A binder at this site must accommodate a chemically mixed surface, where charged side chains lie among hydrophobic ones and a strand offers backbone groups for hydrogen bonding. The target is a uracil-DNA glycosylase-like domain-containing protein from Ktedonobacterales, and the binder is a 120-residue nanobody. All structures and outcomes here are computed predictions, untested by experiment.

Target sequence: MRILQPKVVLLVGTMAIEAFCGKIKLEDCIGSYIDADGTLFLPLPHPSGVSRWLNDPAHKKLHQRALMLLADWRNRYNL

Starting nanobody: EVQLVESGGGLVQAGGSLRLSCAASGFTDSIRITYWYRQAPGKEREWVAAINRHGRINYADSVKGRFTISRDNSKNTVYLQMNSLKPEDTAVYYCNVLLLDSDLRLRPYWGQGTQVTVSS

Predicted starting complex, target first:
Amino acid sequence: MRILQPKVVLLVGTMAIEAFCGKIKLEDCIGSYIDADGTLFLPLPHPSGVSRWLNDPAHKKLHQRALMLLADWRNRYNL
Amino acid sequence: EVQLVESGGGLVQAGGSLRLSCAASGFTDSIRITYWYRQAPGKEREWVAAINRHGRINYADSVKGRFTISRDNSKNTVYLQMNSLKPEDTAVYYCNVLLLDSDLRLRPYWGQGTQVTVSS
Repeated sequence: MRILQPKVVLLVGTMAIEAFCGKIKLEDCIGSYIDADGTLFLPLPHPSGVSRWLNDPAHKKLHQRALMLLADWRNRYNL
Repeated sequence: EVQLVESGGGLVQAGGSLRLSCAASGFTDSIRITYWYRQAPGKEREWVAAINRHGRINYADSVKGRFTISRDNSKNTVYLQMNSLKPEDTAVYYCNVLLLDSDLRLRPYWGQGTQVTVSS
């Protein structure tokens, strides 16, 4: 049995997300992740603009999903 | 297995039009976004257009007003209508989709590409 410890990279804000994922809206990637060769990439909204983006209840759900993914990975992989 | 098949490329004179298609099959996950990219010989692949699951559309500045992306959800097919074609539009055109699976993973899939050649 092998136990793998993936790297986790946070893509914070539109510039970081677009540099990695291409032209994409936050609503299409927040709440999901990308696995590239065992590295987990998690898109997140930038803290400076997050309150405006979170005014939409659907965006609040996406953001909570992203935080739940991160919490699950921290527990699963001892991060 | 996931398959993306581009079609509609060919040789056309400057000022002409082509309509590219990207037909997607072999998946149960949802398509989050579809992109068109292109790559000219000796150049890096460049983004051309995108349409997301809600129908929001974006274009690269170099193609705005000439290219139109559209989607037929009943056929899982995305189109790129290319009008007023220029020799600098000559490239291999690729579709790229991001699928969201049940584990919330976005998976990229690429087609094989279709050649577009615009003669002067």

Numbering is sequential along each chain rather than by an antibody scheme. Initially, the binder's CDR3 pairs with the target strand at Y33, while CDR1, CDR2 and framework W47 meet the target between K23 and D28. Each step alters the baseline, the best design so far.

The first step is I57T/L104I. Binder I57 in CDR2 has no stable contact, while L104 in CDR3 pairs with the backbone of target Y33 and rests against R65 and L69. Applied to the starting design, the pair favors predicted binding and becomes the baseline. I104 keeps the backbone bond and lies against target Y33 and L69, and T57 stays clear. Elsewhere, binder Y35 gains a bond to the target C21 backbone, R32 leaves the like-charged target R65, and R56 exchanges its salt bridge with target E27 for proximity to K25. Neither change can be credited alone.

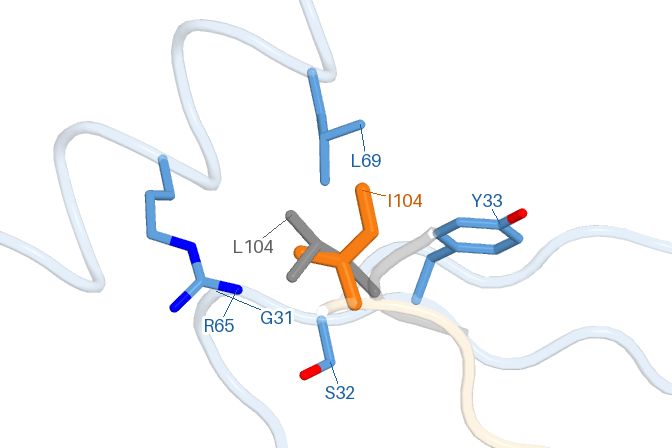
L104I near target Y33, R65 and L69, with the old side chain gray, the new one orange and target residues blue. The close-ups each come from a single predicted structure, whose polar contacts are dashed; the text follows the consensus of the predictions, so the two can differ.

Next is R105K/L106G. Binder R105 lies against target Y33 and forms a salt bridge with D35. Binder L106 contacts target C29, S32 and I34, and its backbone bonds to Y33 and D35. The pair makes predicted binding far weaker, and no reliable pose emerges. Lysine keeps the charge but lacks arginine's flat guanidinium, while glycine removes a hydrophobic side chain and loosens the backbone. Either could be responsible.

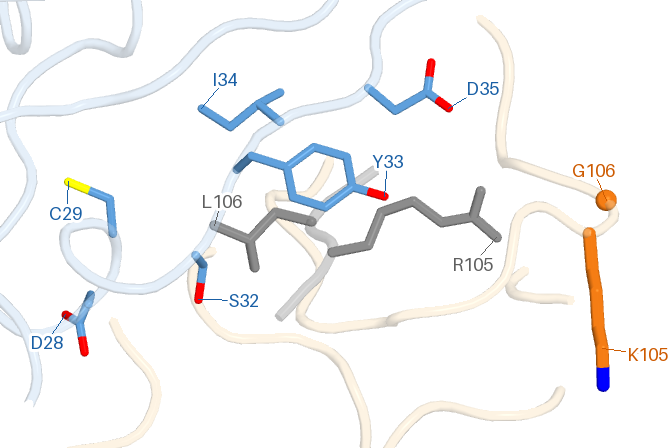
R105K/L106G overlaid on the baseline pose, near target C29, S32, Y33, I34 and D35.

I33W enlarges a CDR1 residue that rests on target I24. The computed verdict is destabilizing for binding. Tryptophan retains I24 and reaches target D28, and binder W47 picks up target G22. Added contact does not explain the loss, though a large ring may fit poorly beside the acidic D28.

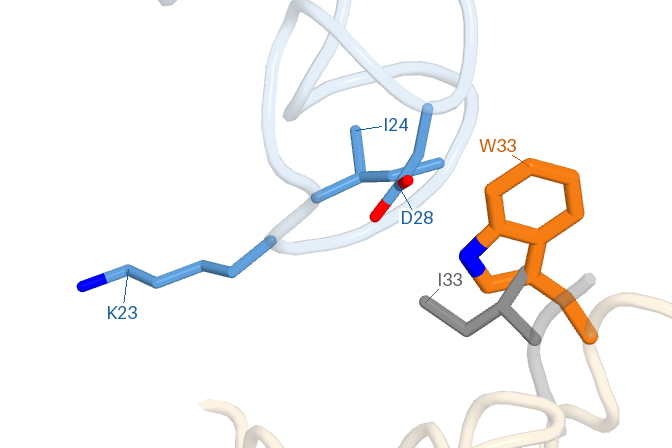
I33W beside target K23, I24 and D28.

I104Q puts an amide where isoleucine contacts target Y33 and L69. Predicted affinity worsens. Glutamine keeps the backbone pairing and hydrogen-bonds to target R65, but gives up the nonpolar contacts. Binder L106 also loses its backbone bond to target D35, and P108 leaves target A36. The new polar bond apparently cannot compensate for a less well seated CDR3.

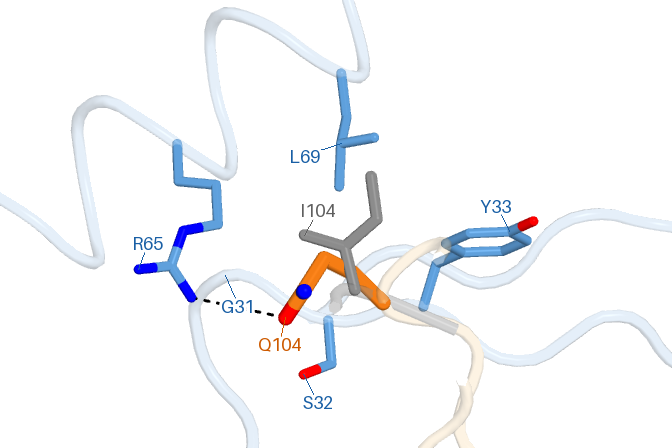
I104Q beside target Y33, R65 and L69.

R107P replaces a CDR3 arginine that only grazes target D35. Applied to the baseline, it strongly disfavors binding in the model, leaving the pose uncertain. Proline restricts the backbone and lacks an amide hydrogen, so it may distort the adjoining strand pairing. Losing a positive charge near D35 could also contribute.

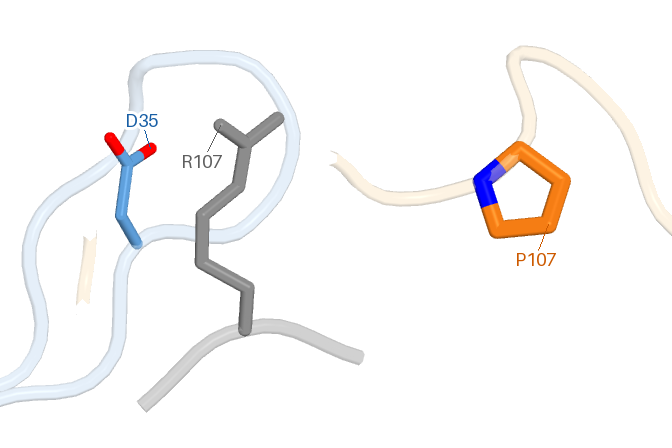
R107P overlaid on the baseline pose, near target D35.

R105W exchanges the arginine that contacts target Y33 and D35 for an aromatic residue. It makes expected binding much weaker, and the complex cannot be placed with confidence. Tryptophan could in principle stack on Y33 but cannot form the salt bridge, which suggests that a flat surface alone is insufficient.

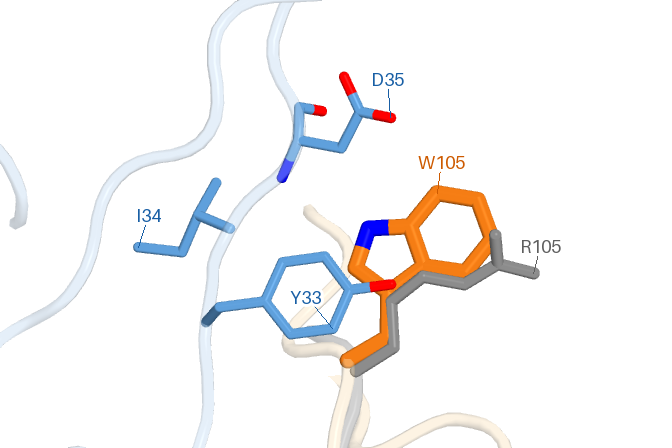
R105W beside target Y33, I34 and D35.

I33V/I104G shortens the binder side chains that meet target I24 and target Y33 and L69, respectively. The pair is predicted to destabilize binding. V33 contacts target I24 and D28, while G104 retains only its backbone bond. Binder L106 loses target I34 and its backbone bond to D35, although R105 gains a bond to that backbone and R56 regains target E27. Lost packing at 104 is a plausible cause, but the valine's effect is not isolated.

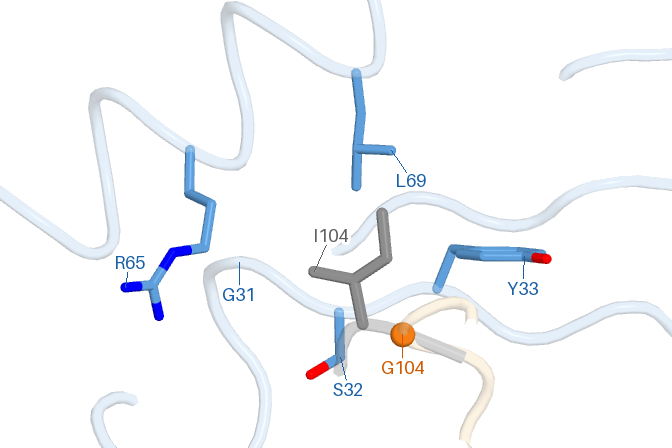
I104G beside target Y33, R65 and L69.

L106A trims the leucine lying against target C29, S32 and I34. Modelled affinity falls sharply, and no dependable pose remains. Alanine can still make backbone hydrogen bonds, so the result suggests that the leucine side chain is needed to hold the pairing in place.

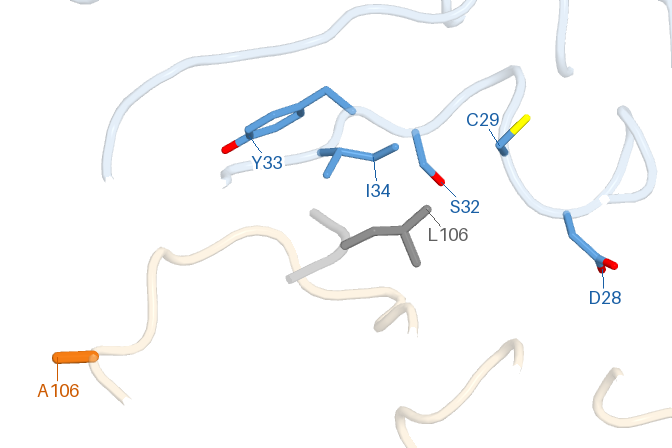
L106A overlaid on the baseline pose, near target C29, S32 and I34.

R56S replaces a CDR2 arginine that sits against the like-charged target K25. Applied to the baseline, it favors predicted binding and is carried forward. Serine makes only glancing contact with K25 in this model. Relief of charge repulsion is the likely benefit.

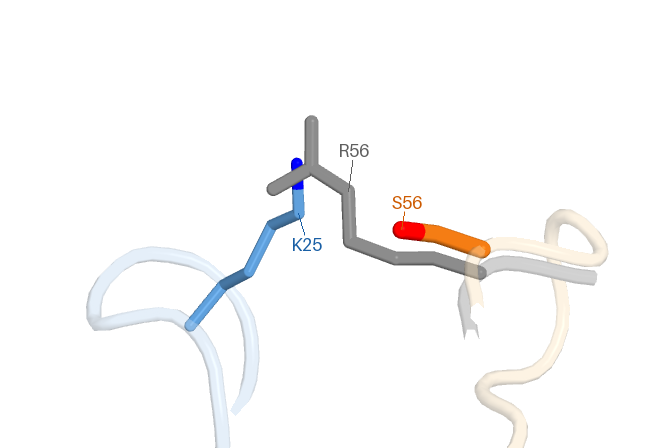
R56S beside target K25.

L106N substitutes a polar group of similar size for the leucine contacting target C29, S32 and I34. It makes computed binding far weaker, without a trustworthy pose. Together with the alanine result, this implies that the position needs both bulk and hydrophobicity.

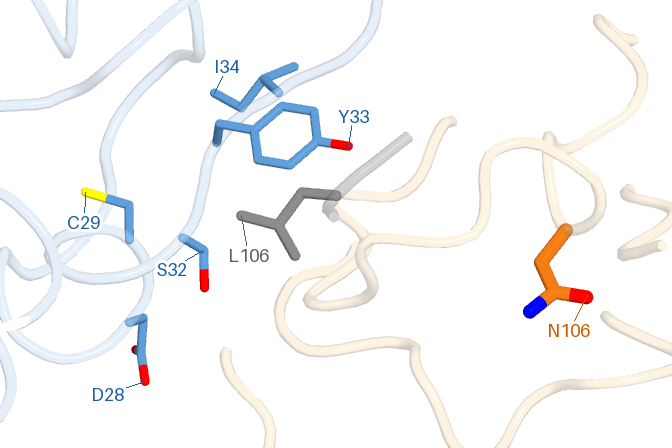
L106N overlaid on the baseline pose, near target C29, S32 and I34.

I104V/R105Y alters the isoleucine on target Y33 and L69 and the arginine paired with target D35. The predicted verdict is strongly destabilizing, with the pose unresolved. Tyrosine, like tryptophan, cannot supply the salt bridge. That may be sufficient explanation, although valine could add to the loss.

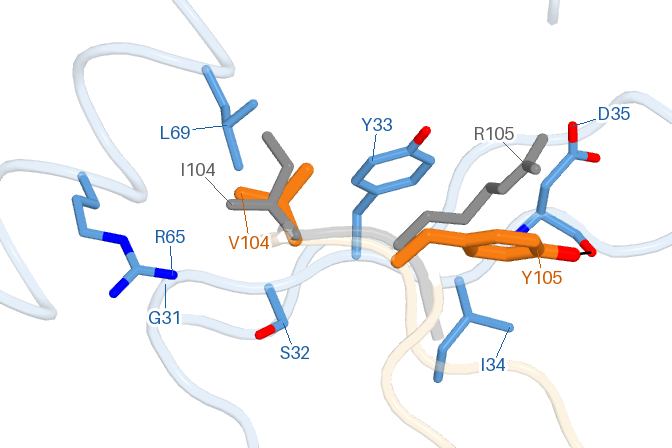
I104V/R105Y beside target Y33, D35, R65 and L69.

Y35D changes a CDR1 tyrosine that bonds to the backbones of target C21 and K23 and lies against C21 and G22. Expected affinity worsens. Aspartate loses both bonds and merely brushes C21 and G22, while binder R53 and H54 gain contact with target D28. A carboxylate cannot donate hydrogen bonds to backbone carbonyls and is costly to bury, which probably accounts for the decline.

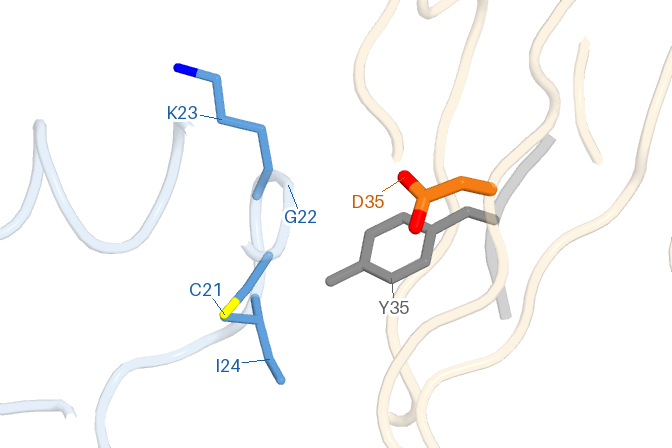
Y35D beside target C21, G22 and K23.

Y35N replaces the same tyrosine, with its bonds to target C21 and K23, by a small amide. Applied to the baseline, it favors modelled binding and is retained. Asparagine keeps the bond to the C21 backbone. Binder A50 and N52 now reach target I24, and binder I33 reaches D28, although N58 loses its packing against K23. A compact, neutral donor seems to let the surfaces settle closer without introducing aspartate's charge.

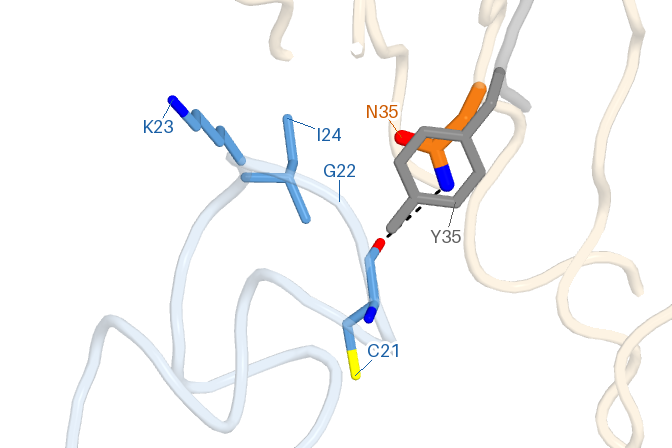
Y35N beside target C21, G22, K23 and I24.

N58W replaces a CDR2 asparagine that hydrogen-bonds to the backbone of target K23. It makes predicted binding much weaker. Tryptophan lies against target K23 and K25 but lacks that bond. Binder A50 and N52 lose target I24, and binder I33 loses D28, so the ring may wedge apart the fit gained with N35.

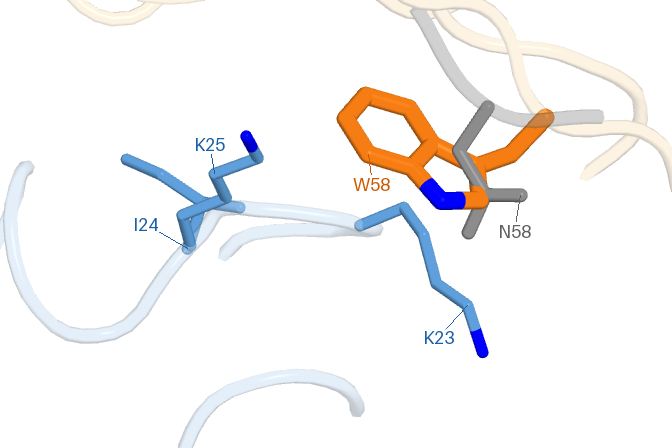
N58W beside target K23, I24 and K25.

R53N changes a CDR2 arginine with no persistent target contact. The computed verdict is roughly neutral for binding, and the baseline stands. Asparagine just grazes target D28, consistent with a peripheral position where neither side chain contributes much.

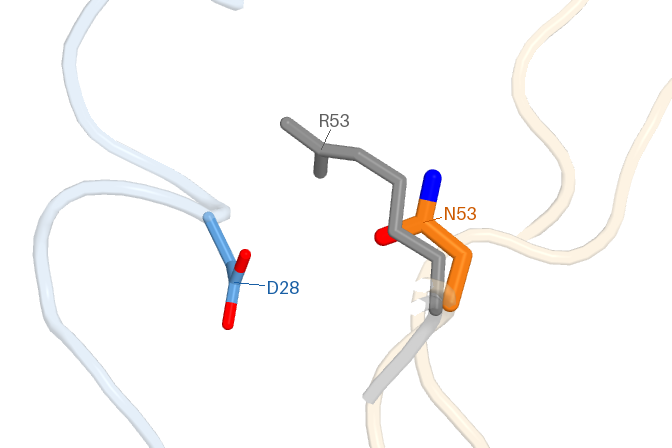
R53N near target D28.

N35H places an imidazole where the binder's asparagine bonds to the target C21 backbone. Predicted affinity worsens greatly. Histidine keeps the bond and adds contact with target G22, and binder N58 again packs against K23, but A50 loses target I24. A ring may obstruct close approach, as tyrosine apparently does, although the contacts do not explain the size of the penalty.

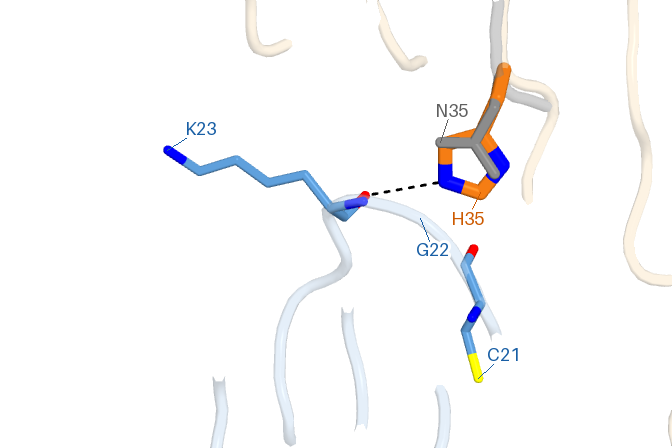
N35H beside target C21, G22 and K23.

The best design overall carries Y35N/R56S/I57T/L104I. It has a confidently modelled interface and is predicted to bind far better than the start.

Final nanobody: EVQLVESGGGLVQAGGSLRLSCAASGFTDSIRITNWYRQAPGKEREWVAAINRHGSTNYADSVKGRFTISRDNSKNTVYLQMNSLKPEDTAVYYCNVLLLDSDIRLRPYWGQGTQVTVSS

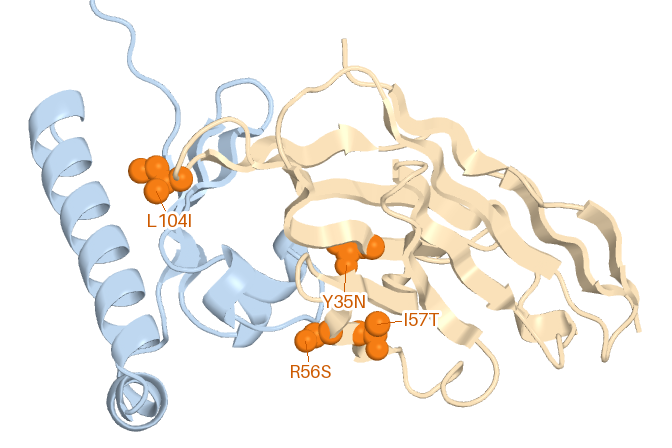
The final complex, with the target pale blue, the binder pale orange and side chains that differ from the start as orange spheres.

The predictions favor a CDR3 paired by backbone hydrogen bonds to target Y33 and D35. Its side chains are a branched hydrophobic residue at 104 against target Y33 and L69, arginine at 105 for the D35 salt bridge, and leucine at 106 against S32 and I34. Binder R107, which also pairs with D35 in the final model, is best retained. A polar residue at 104, aromatics at 105, small or polar residues at 106 and proline at 107 are disfavored.

Along target C21 to D28, the predictions favor compact side chains: isoleucine at binder 33 against I24, asparagine at 35 and 58 for the C21 and K23 backbones, and a small neutral residue at 56 beside K25. Binder 53 tolerates either arginine or asparagine. The features to avoid here are positive charge facing target K25, a carboxylate at binder 35, and rings at binder 33, 35 or 58, even when they add contacts.